Substitutions in a nanobody against an HPr domain-containing protein

The starting design is a nanobody (VHH) that lays its CDR3 along a strand of the target, an HPr domain-containing protein, while CDR2 and the framework rest on a neighbouring helix. All structures and rankings here are computed predictions, and none comes from a laboratory measurement.

Target sequence: MGSDESRYRCPLRIVNRLGLHARAAARFATAAGEYEAEVTVHFGGHSANGKSIMGLMMLAAGQGSDLELVIEGADAEQALESIQALVADGFGEAD

Starting nanobody: QVQLQESGGGLVQAGGSLRLSCAASGRTSSISAMGWFRQAPGKEREFVATISWSGGSTYYTDSVKGRFTISRDNAKNTVYLQMNSLKPDDTAVYYCAARIIEKGGPRDYLVGEYWGQGTQVTVSS

Structure prediction before any mutation:
């Protein structure tokens, strides 16, 4: 228990019709990449680096998918807030 | 436990304004953000806006940018949504939501959420 870094576990739901496809994965990775924190996404028994577009796409998470976001690092709370809002907004996709 | 109570909904003509309020009670010290979602008849619930509790950072869905403003009063544990230039497409039940951060172990936090009962906003043309 020597580290001051915090680990956050947050359920996420994919709401946009196309799911975690190329554009959505790029937006996710860009948002996550603005932070020093480690970002991991779990779905269906698999995990991906949240800063990797290809990793995220390979999860094959469609509309209605329940993911688990795990963020760890000094700026993890800020990353959490940014990523949660983006995902809740369906990556800005109208549908 | 957190309880959320919305108020301020109603019937308004297009172009008009409404202000929604959502007061949080209970174990409010764990709140990290509050926000608004809405659900029109026959549609999925959609995100509207969120505000971080400590920093006051805001995020809006594109369709409401420039028209809606989210704000907070931390002392009253209350979030507001000022809705201007209302359109018939804004007609929906508006739900308040709170993001909660709770300790799940040493330096390990679980993120959860609470929801209000909703308040109806109807915009007539």
């Amino acid at each position: 228990m020597g580290s001051d870094e915090s680990r956050y576990r947050c359920p996420l739901r994919i709401v946009n019709r196309l799911g975690l496809h190329a554009r959505a994965a790029a937006r996710f990775a860009t948002a996550a990449g603005e932070y020093e924190a480690e970002v991991t996404v779990h779905f269906g028994g698999h995990s991906a680096n949240g800063k990797s577009i290809m990793g995220l796409m390979m999860l094959a998470a469609g509309q209605g998918s329940d993911l688990e976001l795990v963020i760890e690092g000094a700026d993890a709370e800020q990353a959490l807030e940014s990523i949660q809002a983006l995902v809740a907004d369906g990556f800005g996709e109208a549908d | 436990q957190v309880q959320l109570q919305e108020s301020g909904g109603g019937l308004v003509q297009a172009g008009g304004s409404l202000r929604l309020s959502c007061a949080a009670s209970g174990r409010t010290s764990s709140i990290s953000a509050m926000g608004w979602f809405r659900q029109a008849p026959g549609k999925e619930r959609e995100f509207v806006a969120t505000i971080s509790w400590s920093g006051g950072s805001t995020y809006y869905t594109d369709s409401v940018k420039g028209r809606f403003t989210i704000s907070r009063d931390n002392a009253k544990n209350t979030v507001y949504l000022q809705m201007n230039s209302l359109k018939p497409d804004d007609t929906a039940v508006y739900y308040c939501a709170a993001r909660i951060i709770e300790k799940g172990g040493p330096r390990d936090y679980l993120v959860g959420e609470y929801w209000g009962q909703g308040t109806q906003v109807t915009v007539s043309s």

Numbering runs sequentially along each chain and follows no antibody scheme. Binder Arg107, Tyr109 and Val111 pair backbone to backbone with target Arg7 and Arg9, and binder Asp108 forms salt bridges with both arginines. On the helix, binder Phe37, Phe47, Tyr59 and Thr61 cover target Ala85, Leu86, Ala88 and Asp89, and binder Arg99 hydrogen-bonds to target Gln84. Every substitution is in the binder, and each mutant is compared with its parent, the best design up to that point.

Ser32His, in CDR1, ranks higher than the starting design. The serine only grazes target Glu77 and Glu81, whereas the histidine lies against both and hydrogen-bonds to Glu77. Its longer reach probably closes a gap to the helix, although binder Ile101 gives up its own contact with Glu77. This mutant becomes the parent.

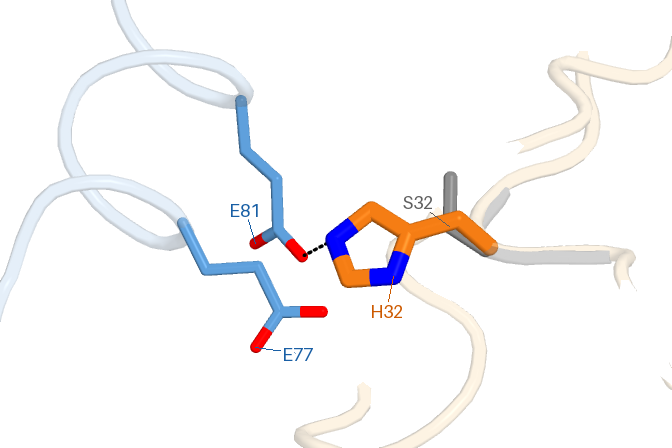
Ser32His, with the old side chain in gray, the new one in orange, and target Glu77 and Glu81 in blue. Dashes in these pictures mark polar contacts in a single prediction; only those that persist from model to model count as bonds in the text.

His32Ser/Arg99Phe ranks far lower. It removes both the histidine at target Glu77 and the arginine that hydrogen-bonds to target Gln84, and the nanobody can no longer be placed reliably. Since this is simply the starting design with Phe99, the loss of a defined pose points to the phenylalanine.

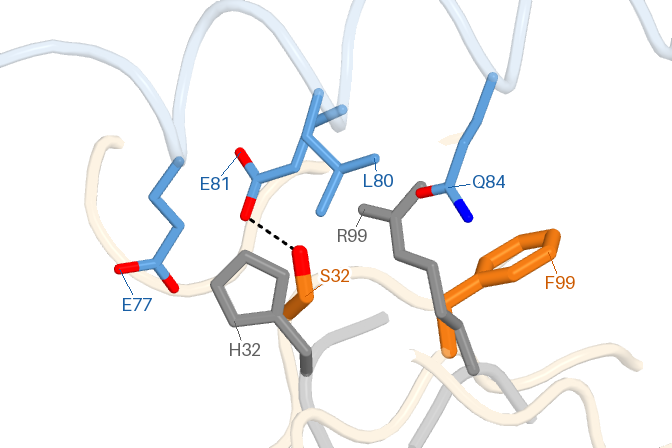
His32Ser/Arg99Phe with target Glu77, Leu80, Glu81 and Gln84.

Arg107Leu ranks about level with the parent and is not kept. In the parent, the arginine forms a salt bridge with target Glu5. Leucine loses this but retains the backbone hydrogen bond to target Arg7, while binder Asp108 gains a salt bridge to target Arg9. The backbone seems to matter more here than the charge.

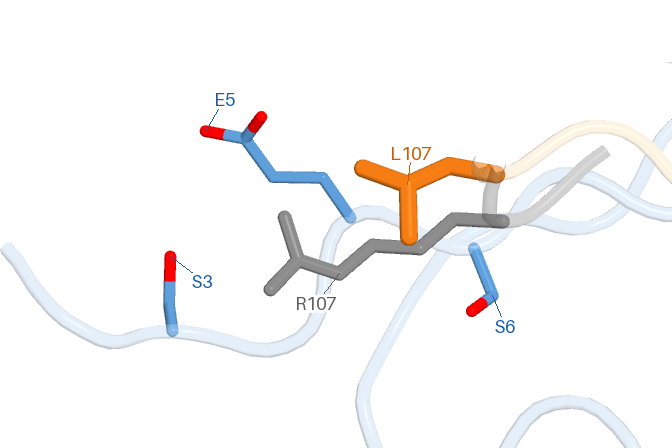
Arg107Leu beside target Ser3, Glu5 and Ser6.

Ile101Leu/Leu110Tyr ranks higher, and both substitutions are carried forward. Leu101 touches target Tyr8 as the isoleucine did, and Tyr110 adds a hydrogen bond to the existing contact with target Arg9. Elsewhere, binder His32, Arg107 and Asp108 pick up interactions with target Gln84, Asp4 and Arg9 respectively, while binder Val111 stops packing against Arg9. The added polar contacts may explain the gain, but neither substitution can be credited alone.

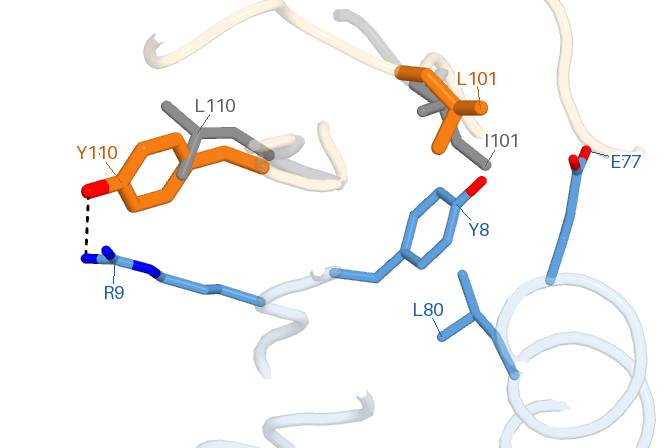
Ile101Leu/Leu110Tyr with target Tyr8, Arg9, Glu77 and Leu80.

Tyr109Arg/Tyr110Glu falls far below the new parent. The tyrosines lie on target Ser6, Tyr8 and Arg9, with Tyr109 also supplying backbone pairing. Neither charged replacement holds a stable contact, and the nanobody shifts, parting binder Tyr59 from target Leu86. One or both rings probably help seat the loop on the strand.

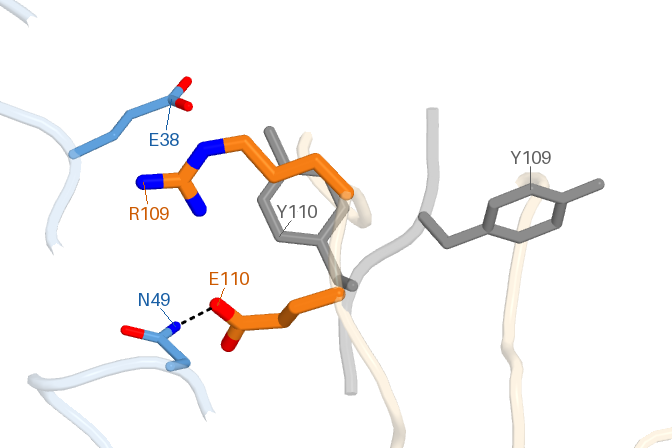
Tyr109Arg/Tyr110Glu near target Glu38 and Asn49, with the parent laid onto the new pose.

Arg99Pro also ranks far lower. The arginine rests on target Gln84, but the proline ends up against target Met54 and Met58 in a different binding arrangement. Proline restricts the backbone and lacks an amide hydrogen, so it may distort the base of CDR3 as well as removing a contact.

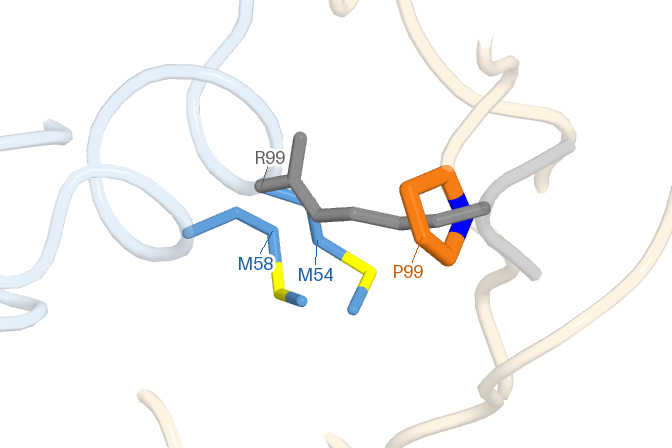
Arg99Pro near target Met54 and Met58, with the parent laid onto the new pose.

Gly104Glu ranks higher and becomes the parent. The glycine has no lasting contact with the target, while the glutamate forms a salt bridge with target Arg9. Binder Asp108 switches from that arginine to target Arg7, and binder Tyr110 now reaches target Pro11. Giving each arginine its own acidic partner is the likely benefit.

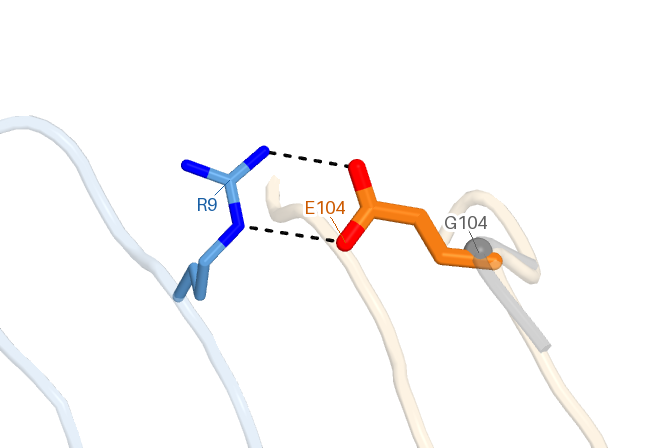
Gly104Glu beside target Arg9.

Tyr109Phe leaves the ranking essentially unchanged, so the tyrosine stays. Phenylalanine makes the same contacts with target Ser6 and Tyr8 and the same backbone hydrogen bonds to target Arg7 and Arg9, suggesting that the hydroxyl contributes little.

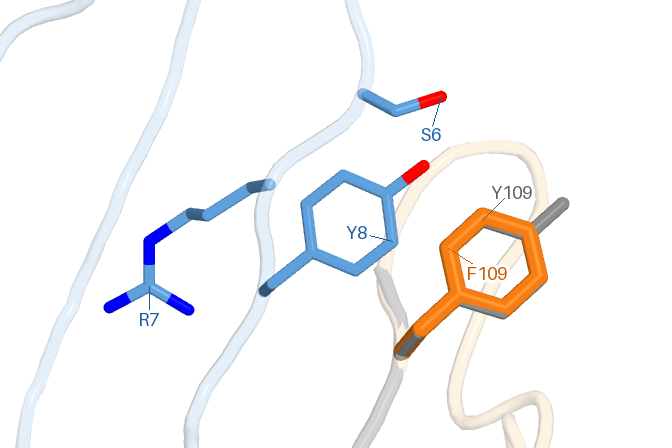
Tyr109Phe with target Ser6, Arg7 and Tyr8.

Tyr110Phe likewise ranks alongside the parent and is not adopted. Either ring lies against target Arg9 and Pro11, so in this background the aromatic surface appears sufficient without the hydroxyl.

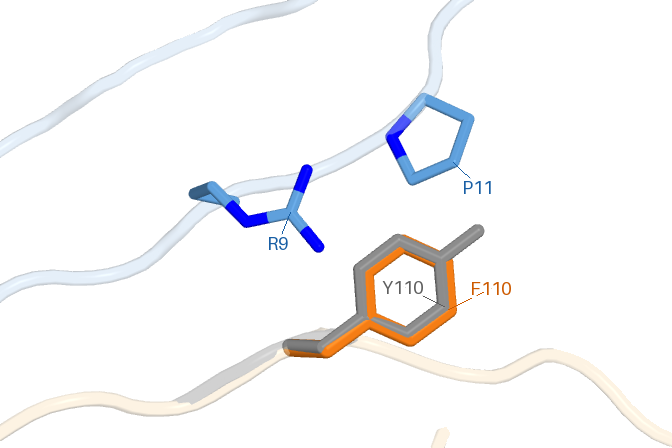
Tyr110Phe with target Arg9 and Pro11.

Tyr59Trp, in CDR2, makes no clear difference to the ranking. Tyrosine covers target Ala85, Leu86 and Asp89 and hydrogen-bonds to the aspartate, whereas tryptophan sits on target Glu81, Ser82 and Ala85. New packing along the helix may offset the lost hydrogen bond. The parent keeps Tyr59.

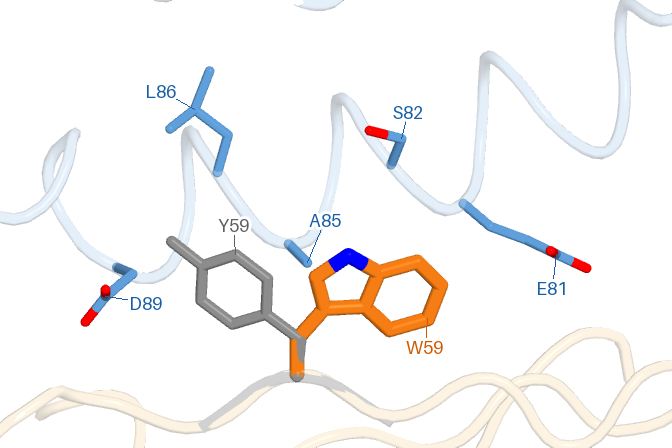
Tyr59Trp with target Glu81, Ser82, Ala85, Leu86 and Asp89.

Arg99Gly/Tyr110Asn ranks far lower. It takes away the side chain resting on target Gln84 and the ring covering target Arg9 and Pro11, and no dependable pose emerges. Weakening the helix and strand contacts together is a plausible cause, though the share of each is unknown.

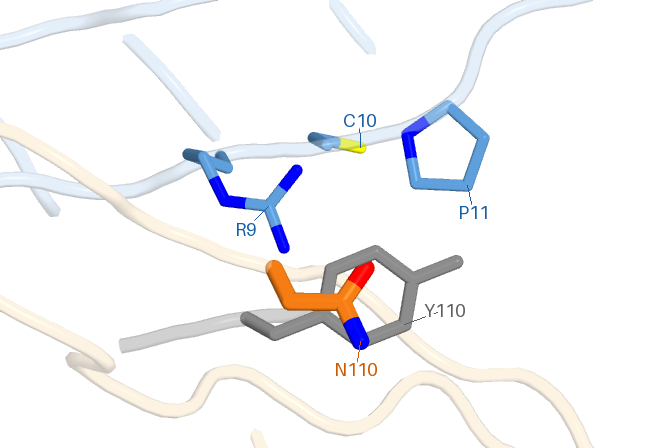
Tyr110Asn with target Arg9, Cys10 and Pro11, the mutant laid onto the parent's pose.

Arg99Ser/Arg107Tyr also lands far below the parent. Ser99 hydrogen-bonds to target Gln84 where the arginine packed, and binder His32 loses its own bond to that glutamine. Tyr107 retains the backbone pairing with target Arg7 but not the contact with target Ser3. These modest changes do not readily explain so large a drop. The earlier tolerance of Leu107 casts suspicion on Ser99, without clearing the tyrosine.

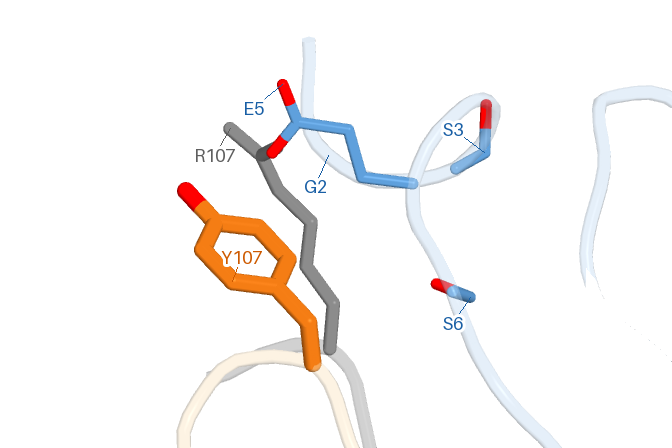
Arg107Tyr with target Gly2, Ser3, Glu5 and Ser6.

Ser54Met/Tyr59Lys ranks lower. Ser54 only brushes target Glu81, and methionine finds no consistent partner. Lys59 still touches target Ala85 but loses the tyrosine's contacts with target Leu86 and Asp89, forming no salt bridge in return. The missing ring is a reasonable explanation, although the methionine may contribute.

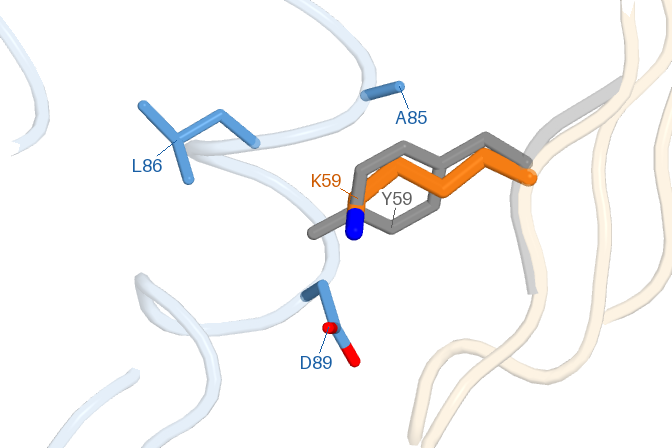
Tyr59Lys with target Ala85, Leu86 and Asp89.

With Leu101Val/Val111Tyr, the design ranks far lower. The shorter Val101 no longer reaches target Tyr8. Tyr111 keeps the valine's backbone pairing and its contacts with target Cys10 and Leu80, and adds packing on target Tyr8 and a hydrogen bond to target Glu77. Meanwhile, binder His32 loses interactions with target Glu77 and Gln84. Crowding by the new ring, a gap at position 101, or both could be responsible.

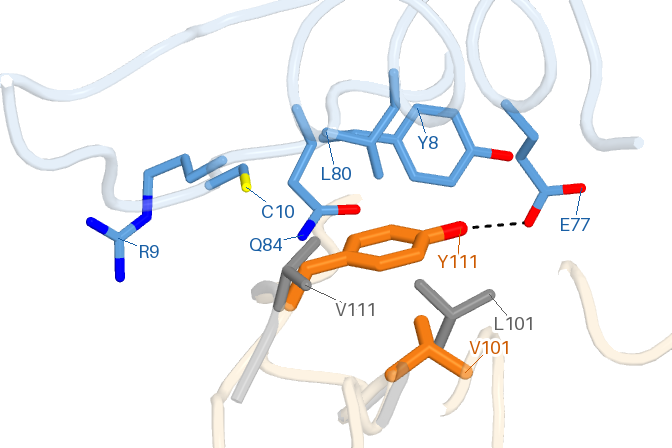
Leu101Val/Val111Tyr with target Tyr8, Arg9, Cys10, Glu77, Leu80 and Gln84.

Ser52Ile/Tyr110Phe ranks far lower too. Phe110 preserves the contacts with target Arg9 and Pro11 and is neutral alone in this parent, which implicates Ile52. The serine sits against target Glu81, and the isoleucine extends to target Gln78 as well. A branched, nonpolar side chain probably fits poorly against this polar stretch of helix.

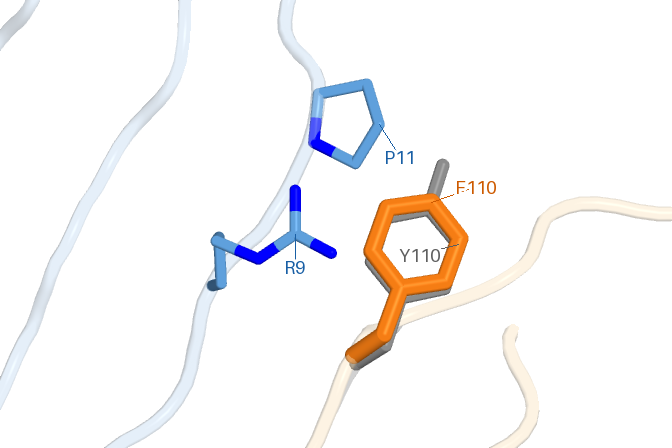
The Tyr110Phe substitution of the double mutant, with target Arg9 and Pro11.

Val111Phe on its own ranks far below the parent. The ring retains the contacts with target Cys10 and Leu80 and the backbone bond to target Arg9, and also touches target Tyr8. However, binder His32 trades its hydrogen bonds to target Glu77 and Gln84 for one to Glu81 and leaves Leu80, while binder Arg99 gains a bond to the backbone of target Pro11. As with tyrosine here, extra bulk between strand and helix appears to unsettle the neighbouring contacts.

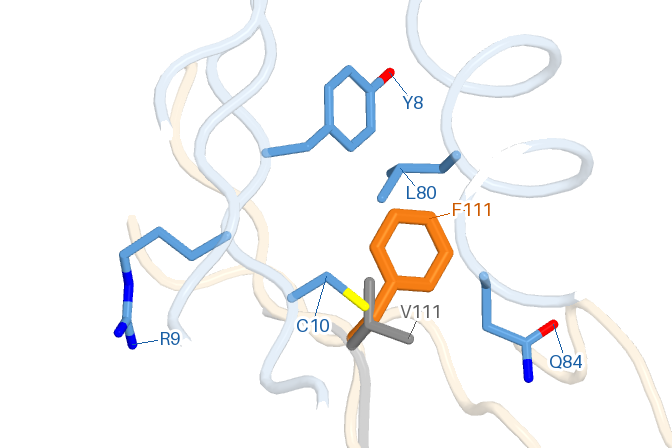
Val111Phe with target Tyr8, Arg9, Cys10, Leu80 and Gln84.

Asp108Tyr ranks far lower. The aspartate forms a salt bridge with target Arg7, which a bulky, uncharged tyrosine cannot reproduce, and the predicted complex becomes uncertain. This charge pair probably helps hold CDR3 along the strand.

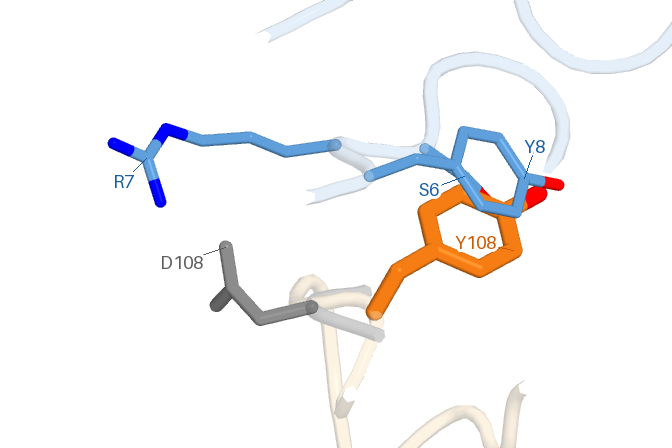
Asp108Tyr with target Ser6, Arg7 and Tyr8, the mutant laid onto the parent's pose.

The best design overall is Ser32His/Ile101Leu/Gly104Glu/Leu110Tyr. It ranks far higher than the starting nanobody, and its interface is predicted with confidence.

Final nanobody: QVQLQESGGGLVQAGGSLRLSCAASGRTSSIHAMGWFRQAPGKEREFVATISWSGGSTYYTDSVKGRFTISRDNAKNTVYLQMNSLKPDDTAVYYCAARILEKEGPRDYYVGEYWGQGTQVTVSS

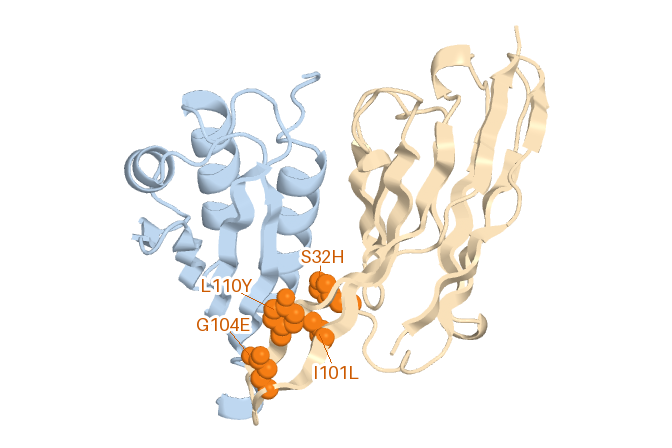
The whole final complex, with the target in pale blue, the binder in pale orange and the side chains that differ from the start as orange spheres.

Against this target, the predictions favor a CDR3 that pairs with the strand at target Arg7 and Arg9 through the backbone of binder positions 107, 109 and 111, with acidic side chains at 104 and 108 to meet the two arginines. They favor aromatic rings at binder 109 and 110, where tyrosine and phenylalanine serve about equally, and a compact valine at 111 against target Cys10 and Leu80. Binder Leu101 covers target Tyr8, though its benefit is seen only together with Tyr110, and position 107 accepts leucine as well as arginine.

Along the helix, the favored binder has His32 reaching target Glu77 and Gln84, a small Ser52 beside target Glu81, and an aromatic residue at 59, with the unvaried framework residues Phe37, Phe47 and Thr61 over target Ala88 and Asp89. Binder Arg99 is best retained, since every mutant lacking it ranks far lower, although most carry a second substitution. The changes to avoid for predicted binding are large rings at 111, isoleucine at 52, proline at 99, tyrosine in place of the acid at 108, and charged residues replacing both rings at 109 and 110.